An exposed valine lies on a strand of the bacterial chemotaxis protein CheW, between a glutamate and a leucine, at a site that mixes aliphatic side chains with arginines. This protein was the target for a helical minibinder of 63 residues. None of the binders was made or assayed, so every structure and binding effect described here is a prediction.

Target sequence: MESKNKDPEQEGAVSEPMLQVVSFELGKEVFAVDILRVQEIIRMMEITEVPNAPEFVEGVISLRGKVIPVVDLRKRFHIPVKEHNPQERIIVVKISDKPLGVIVDSVLEVLRFLKDEIEPTPAVFNHMDSQCFAGVAKAKDRLLIILDETKILSDSEQRRL

Starting binder: QSLFDKFKDAFKKAKDYALENGIDPSEFLSFFFNSLDDEQWELYQSLSPEEKEEFFEFMIQFL

A model of the two together, with the target as the first chain:
């Protein structure tokens, strides 16, 4: 007597949200920020210095009548600034409805990751104040550092800007 | 018309749609990339590094 049981159909797993990021270079490293937090990407423009700001705060720009603070991420993360870099760009990110410009060495591409592809930041990046890093992912045999844009400025620094 | 030119045309059309439908300009970059179907995403991924850089420059002119 033969009994036949079908294996239960695999239920589809609840799909994980896909993270879409804009990737960019800072020195030899590749970083990324959630595309939902990117307002726009602009060319370098005249930056008006702000007295008594932290060294990594370059100053402010005027963008369509709004004054936007600008931070140099190379300086923020202790990465040397190269002279004569025509690929420099400002990425304008949104932090709690307030724009912040960040200077980067170049803008690369948009990438997609599943949340489970994000791993904890390796200890090798601790010299760069890794509290600002949400994790790492791998793209094209390169390690990509996912930035938490809300941590670029401390609470007190955000209040001053 | 090259595949890259077709992708630039898609961006222009998406921008017009976003403006007509009240999408905030600050959301347009994410709107565009979130609206790509699988074929369009494959096309984007097939662009060279130079074409992807040129596409960002193209988008800058429209943002």
């Amino acid at each position: 007597m033969e009994s036949k049981n079908k294996d239960p159909e695999q239920e589809g797993a609840v799909s994980e949200p896909m993270l879409q990021v804009v990737s960019f270079e800072l020195g030899k490293e590749v970083f990324a920020v959630d595309i939902l937090r990117v307002q726009e990407i602009i060319r370098m423009m005249e930056i008006t210095e702000v007295p008594n700001a932290p060294e990594f705060v370059e100053g402010v720009i005027s963008l369509r009548g709004k004054v936007i603070p600008v931070v140099d991420l190379r300086k923020r993360f202790h990465i040397p600034v190269k002279e004569h870099n025509p690929q420099e760009r400002i990425i304008v990110v949104k932090i709690s409805d307030k724009p912040l410009g960040v200077i980067v060495d170049s803008v690369l591409e948009v990438l997609r990751f599943l949340k489970d592809e994000i791993e904890p930041t390796p200890a090798v990046f601790n010299h760069m104040d890794s509290q600002c890093f949400a994790g790492v992912a791998k793209a094209k045999d390169r390690l990509l550092i996912i930035l938490d844009e809300t941590k670029i400025l401390s609470d007190s620094e955000q209040r001053r800007l | 018309q090259s595949l890259f030119d077709k992708f630039k045309d898609a961006f222009k059309k998406a921008k017009d749609y976003a403006l007509e439908n009240g999408i905030d300009p600050s959301e347009f970059l994410s709107f565009f990339f979130n609206s790509l179907d699988d074929e369009q995403w494959e096309l984007y991924q097939s662009l060279s590094p130079e074409e992807k850089e040129e596409f960002f420059e193209f988008m800058i002119q429209f943002l």

In the starting model, the binder's second helix lay against target residues Ile35, Leu36, Val38 and Gln39. Its third helix met the strand bearing that valine, Val110, and its fourth reached Ile41, Arg43, Arg89 and Glu109. Each round tried a swap on the best design so far, the incumbent, beginning with the starting binder.

In round 1, F33Q made the binder's predicted hold on the target far looser. Phe33, on the second helix, had packed against the target's Ile35 and Val110 while its backbone hydrogen-bonded to Arg112. The glutamine variant could not be placed reliably, probably because a polar amide is a poor substitute for a ring between aliphatic side chains.

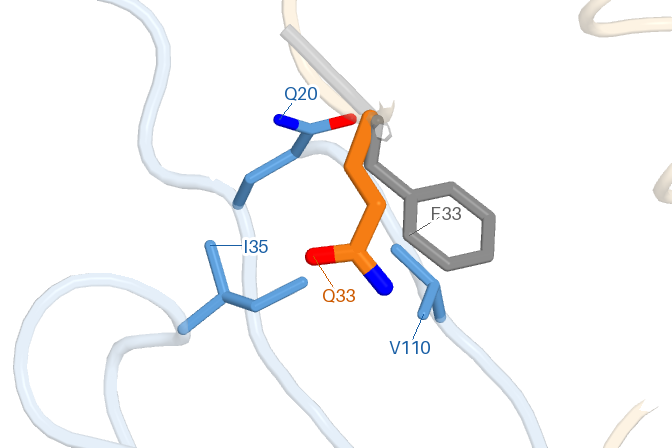
F33Q laid onto the earlier pose near Gln20, Ile35 and Val110, with the old side chain gray, the new one orange and target residues blue. Each close-up shows one of several predicted models, with close polar atoms joined by dashes; the description keeps to bonds found in a majority of the models.

With E57Q in round 2, the binder was predicted to grip the target far worse. Glu57, on the fourth helix, had formed salt bridges with the target's Arg43 and Arg89. Glutamine has nearly the same shape but no charge, and it yielded no dependable complex, which suggested that the charge mattered.

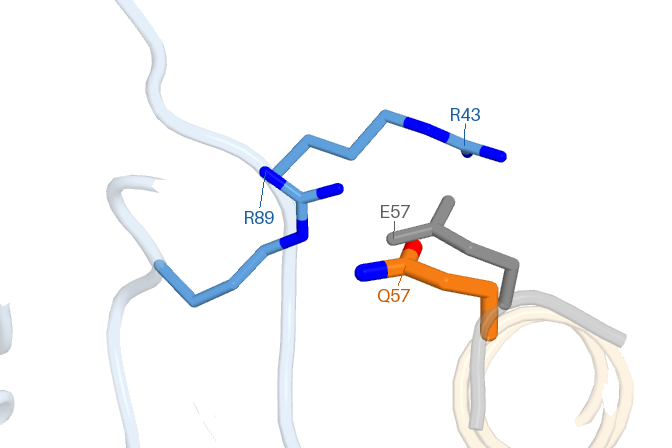
E57Q superimposed on the earlier pose, with target residues Arg43 and Arg89.

Once L29V was made in round 3, the modelled interaction was severely undermined. Leu29 of the second helix had rested on the target's Ile35 and Val38; with valine, the binder's placement became uncertain. Valine is also hydrophobic, but it is shorter and less suited to a helix, and either difference could have been costly.

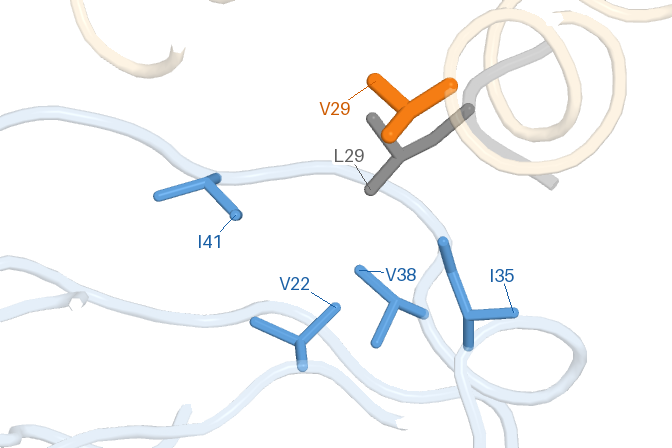
L29V beside target residues Val22, Ile35, Val38 and Ile41.

After F33L in round 4, the predicted affinity was much lower. Leucine kept position 33 nonpolar, yet no trustworthy arrangement replaced the phenylalanine's packing on the target's Ile35 and Val110. Hydrophobicity alone was apparently insufficient without the ring's size or flat shape.

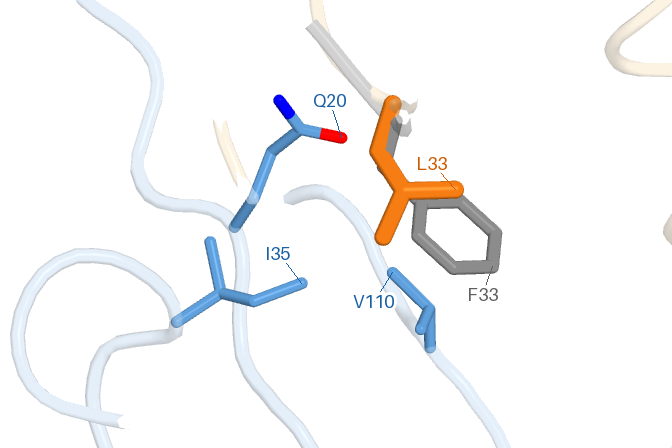
F33L overlaid on the earlier pose, with the target's Gln20, Ile35 and Val110.

Round 5 brought L29M, and the binder was expected to bind more loosely. Methionine still touched the target's Ile35 and Val38, but along the same helix Ser26 lost Gln39 and its backbone hydrogen bond to Lys94, and Ser30 lost Ile35. New contacts from binder Glu53 to Arg89 and binder Phe56 to Val110 did not compensate. The longer side chain may have nudged the helix, leaving leucine a better fit than either methionine or valine.

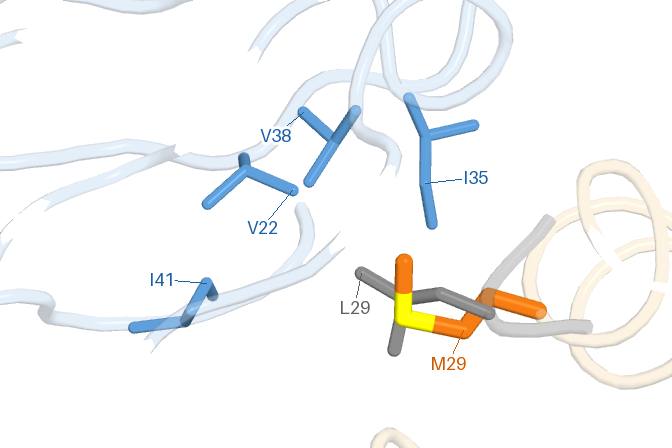
L29M among the target's Val22, Ile35, Val38 and Ile41.

With L36D in round 6, the computed grip was worse. The binder's own Leu36, in a loop, had only grazed the target's Arg112. Aspartate formed a salt bridge with Arg89 instead, but the binder sat in a different pose, so the new ion pair was not simply an addition to the old interface.

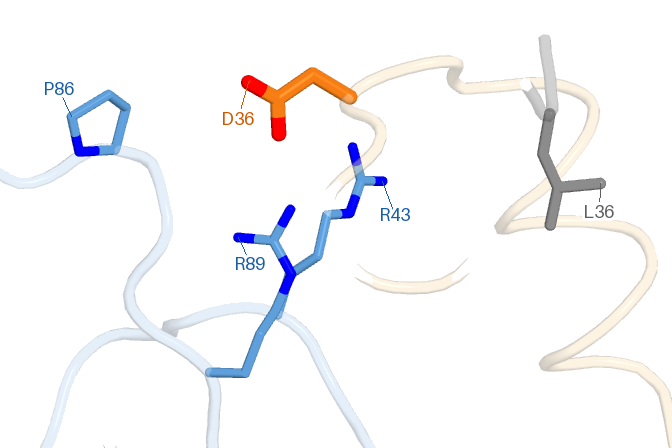
L36D with the old binder laid onto the new pose, near target residues Arg43, Pro86 and Arg89.

Once E57I was made in round 7, the predicted interaction was badly weakened, and no convincing complex emerged. Isoleucine could not reproduce the glutamate's salt bridges to the target's Arg43 and Arg89. Polar and nonpolar replacements had now both done poorly, consistent with a need for negative charge here.

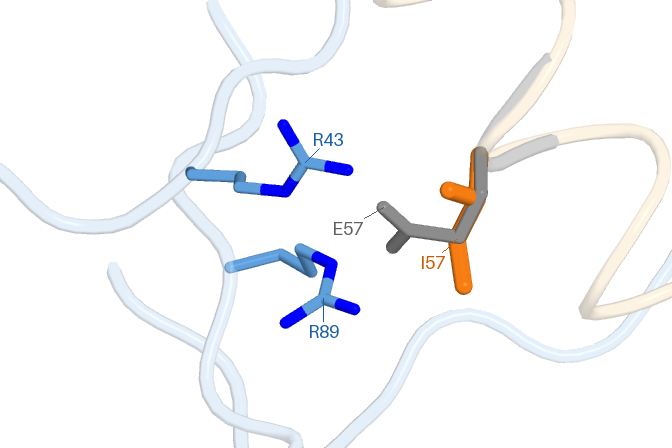
E57I opposite the target's Arg43 and Arg89.

After F33S in round 8, the expected affinity fell steeply. Serine is small and polar, and would leave empty most of the space the ring had filled against the target's Ile35 and Val110. The variant had no well-defined position on the target.

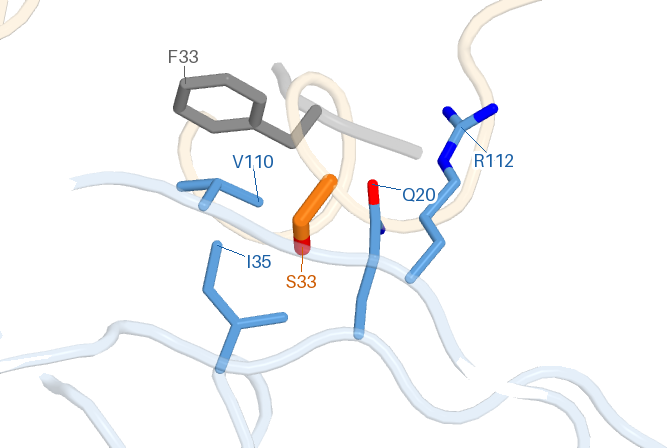
F33S set onto the earlier pose, with target residues Gln20, Ile35, Val110 and Arg112.

In round 9, F33E gave a binder predicted to bind far more loosely, again without a reliable placement. The target's Arg112 might seem an inviting partner for glutamate, but Phe33 had reached it through the backbone, while the side chain faced Ile35 and Val110. The simplest reading of all the swaps here was that this spot needed a large, nonpolar ring.

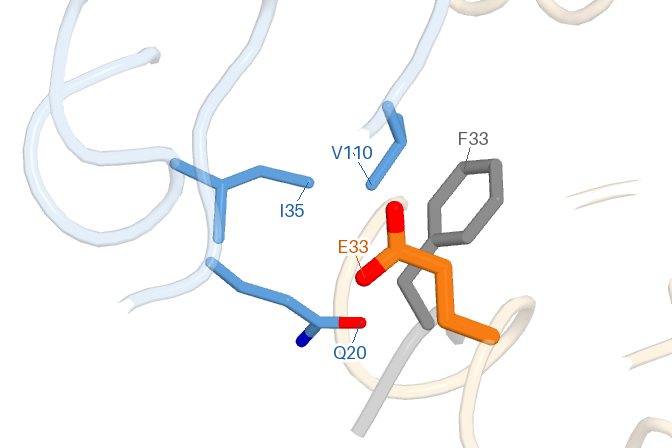
F33E superimposed on the earlier pose beside the target's Gln20, Ile35 and Val110.

With K52E in round 10, the modelled grip was much worse. Lys52, on the fourth helix, had packed against the target's Glu109 and formed a salt bridge with it, despite lying close to the like-charged Lys140. The reversed charge gave no credible complex; any attraction to Lys140 was presumably outweighed by repulsion from Glu109.

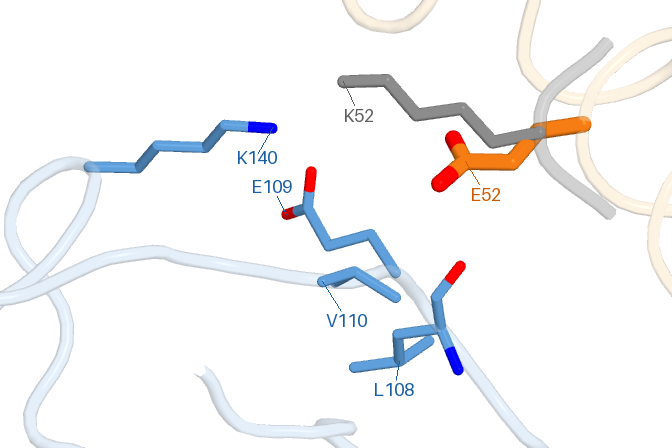
K52E with target residues Leu108, Glu109, Val110 and Lys140.

Once Q61P was made in round 11, the predicted interaction stayed about as it was. Gln61 had merely brushed the target's Arg43, and proline made no lasting contact. Proline usually disrupts a helix, but so near the end of the chain there was probably little to disrupt. With no clear gain, the swap was not kept.

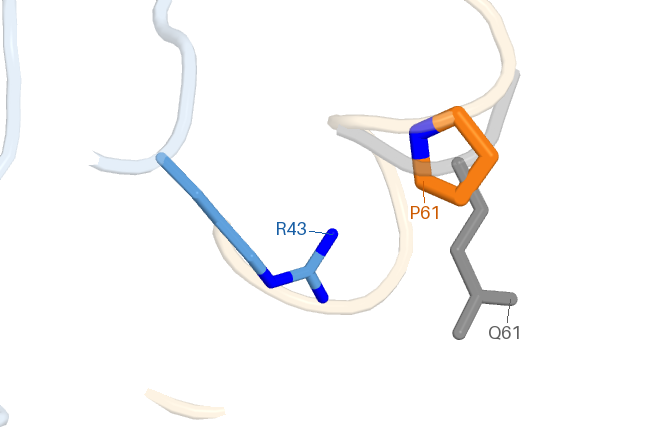
Q61P near the target's Arg43.

After K52Q in round 12, the computed affinity was far lower, and the binder's position was left in doubt. Glutamine could neither form the lysine's salt bridge with the target's Glu109 nor repel that residue as glutamate would. Losing the positive charge therefore seemed damaging in itself.

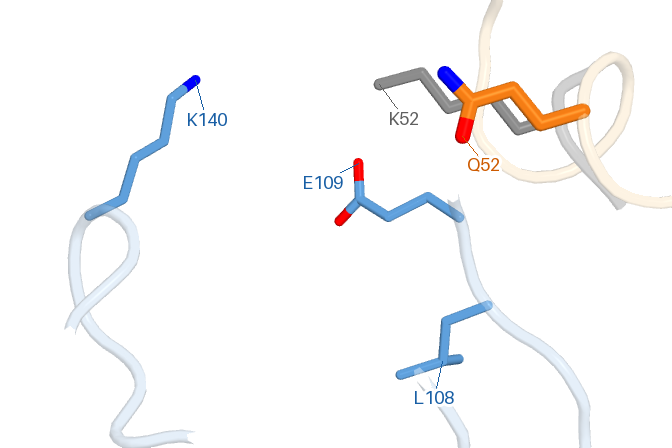
K52Q beside the target's Leu108, Glu109 and Lys140.

In round 13, I60V produced a binder predicted to bind more tightly. Ile60, on the fourth helix, had packed against the target's Ile41 and Arg43, whereas valine kept only Ile41. Trimming a methyl group may have eased crowding beside the arginine, though the contacts alone did not explain the gain. This variant became the incumbent.

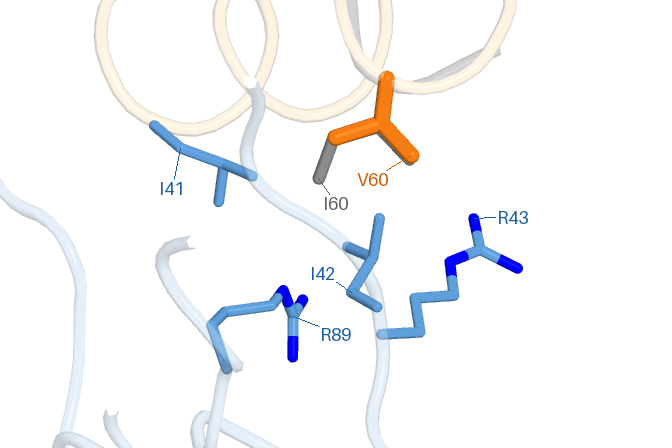
I60V with target residues Ile41, Ile42, Arg43 and Arg89.

With E53L added in round 14, the binder was predicted to grip far better. Glu53, on the fourth helix, had only skimmed the target's Gln87; leucine lightly touched Gln87, Arg89 and Val107. Elsewhere, binder Phe33 gained a backbone hydrogen bond to Gln20 and Phe56 gained Val110, while Leu29 lost Val38, Phe56 lost Leu108 and Val60 lost Ile41. Such light touches hardly accounted for so large an effect, although a nonpolar side chain near Val107 may have helped the helix settle. The new incumbent carried I60V+E53L.

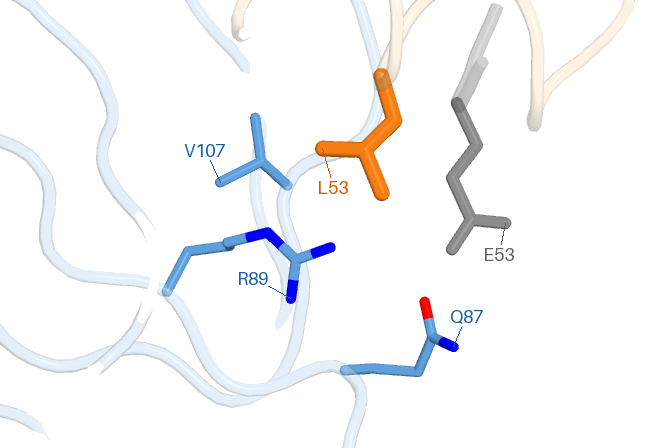
E53L near the target's Gln87, Arg89 and Val107.

Once N34Y was made in round 15, the modelled interaction was greatly strengthened. Asn34, on the second helix, had hydrogen-bonded to the target's Gln20. Tyrosine bonded to the backbone of Met18 and Gln20 and packed against Gln20, Ile35 and the target's Leu36, while binder Leu29 regained Val38. A ring tipped with a hydroxyl appeared well suited to a spot where nonpolar surface adjoins accessible backbone. The incumbent became I60V+E53L+N34Y.

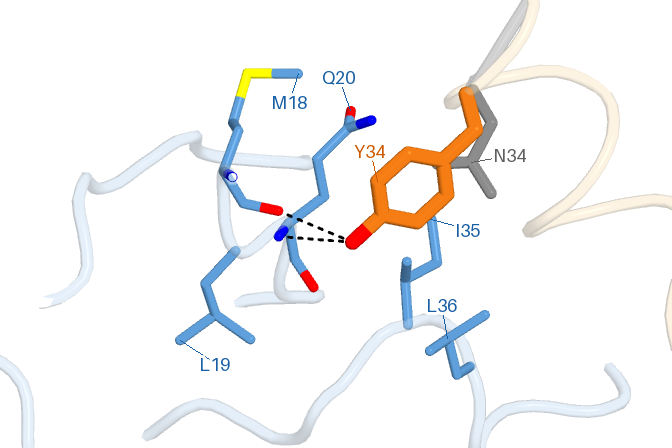
N34Y against target residues Met18, Leu19, Gln20, Ile35 and Leu36.

After L53N in round 16, the predicted affinity was far below the incumbent's. Asparagine still grazed the target's Gln87 and Val107 but not Arg89, and binder Val60 lost the contact it now had with Ile42. The contact changes were again modest for the effect. Since leucine had outperformed both glutamate and asparagine, its nonpolar character, perhaps with its strong preference for helices, was a plausible cause. Leu53 stayed.

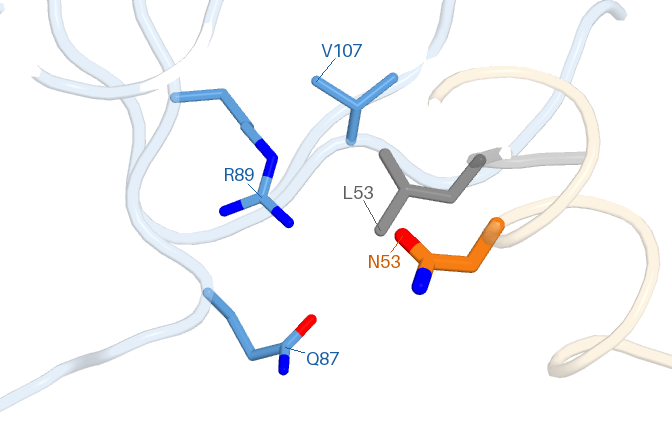
L53N with the target's Gln87, Arg89 and Val107.

In round 17, F56L left the binder with a looser predicted hold. Phe56, on the fourth helix, had spanned the target's Ile41, Val107, Glu109 and Val110, but leucine retained only Ile41. Binder Leu53 now packed on Val107, without making up the loss. The smaller side chain seemed unable to cover so broad a patch, and Phe56 was retained.

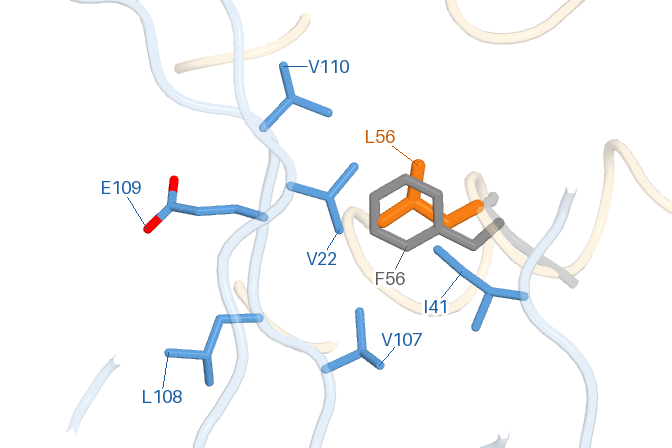
F56L among target residues Val22, Ile41, Val107, Leu108, Glu109 and Val110.

The best design overall was thus N34Y+E53L+I60V. It was predicted to bind far better than the starting binder, and its interface was modelled with confidence.

Final binder: QSLFDKFKDAFKKAKDYALENGIDPSEFLSFFFYSLDDEQWELYQSLSPEEKLEFFEFMVQFL

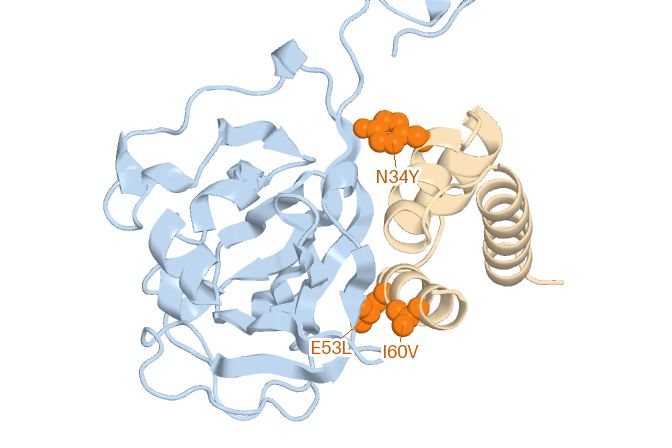
The whole final complex, with the target pale blue, the binder pale orange and the side chains that differ from the start as orange spheres.

For this site on CheW, the predictions favored aromatic rings over the hydrophobic surface: binder Phe33 against Ile35 and Val110, and Phe56 across Ile41, Val107 and Val110. Leucine was an inadequate substitute for either. They also favored tyrosine at binder position 34, where it could both pack and hydrogen-bond to the backbone of Met18 and Gln20, and leucine at 29, against Ile35 and Val38. The binder's Trp41 and Tyr44 lay along the Val110 strand in both the starting and final models, but they were never varied, so their importance remained untested.

Around this core, the predictions favored complementary charges, with lysine at binder position 52 facing Glu109 and glutamate at 57 facing Arg43 and Arg89. At the margin they preferred leucine at 53 and valine over isoleucine at 60, while 61 tolerated even proline. The changes they argued against were shrinking the rings, putting a polar residue at 33 or 53, shortening or lengthening Leu29, neutralizing either key charge or reversing that of Lys52, and placing aspartate at binder position 36, where a new salt bridge came with a different and poorer pose.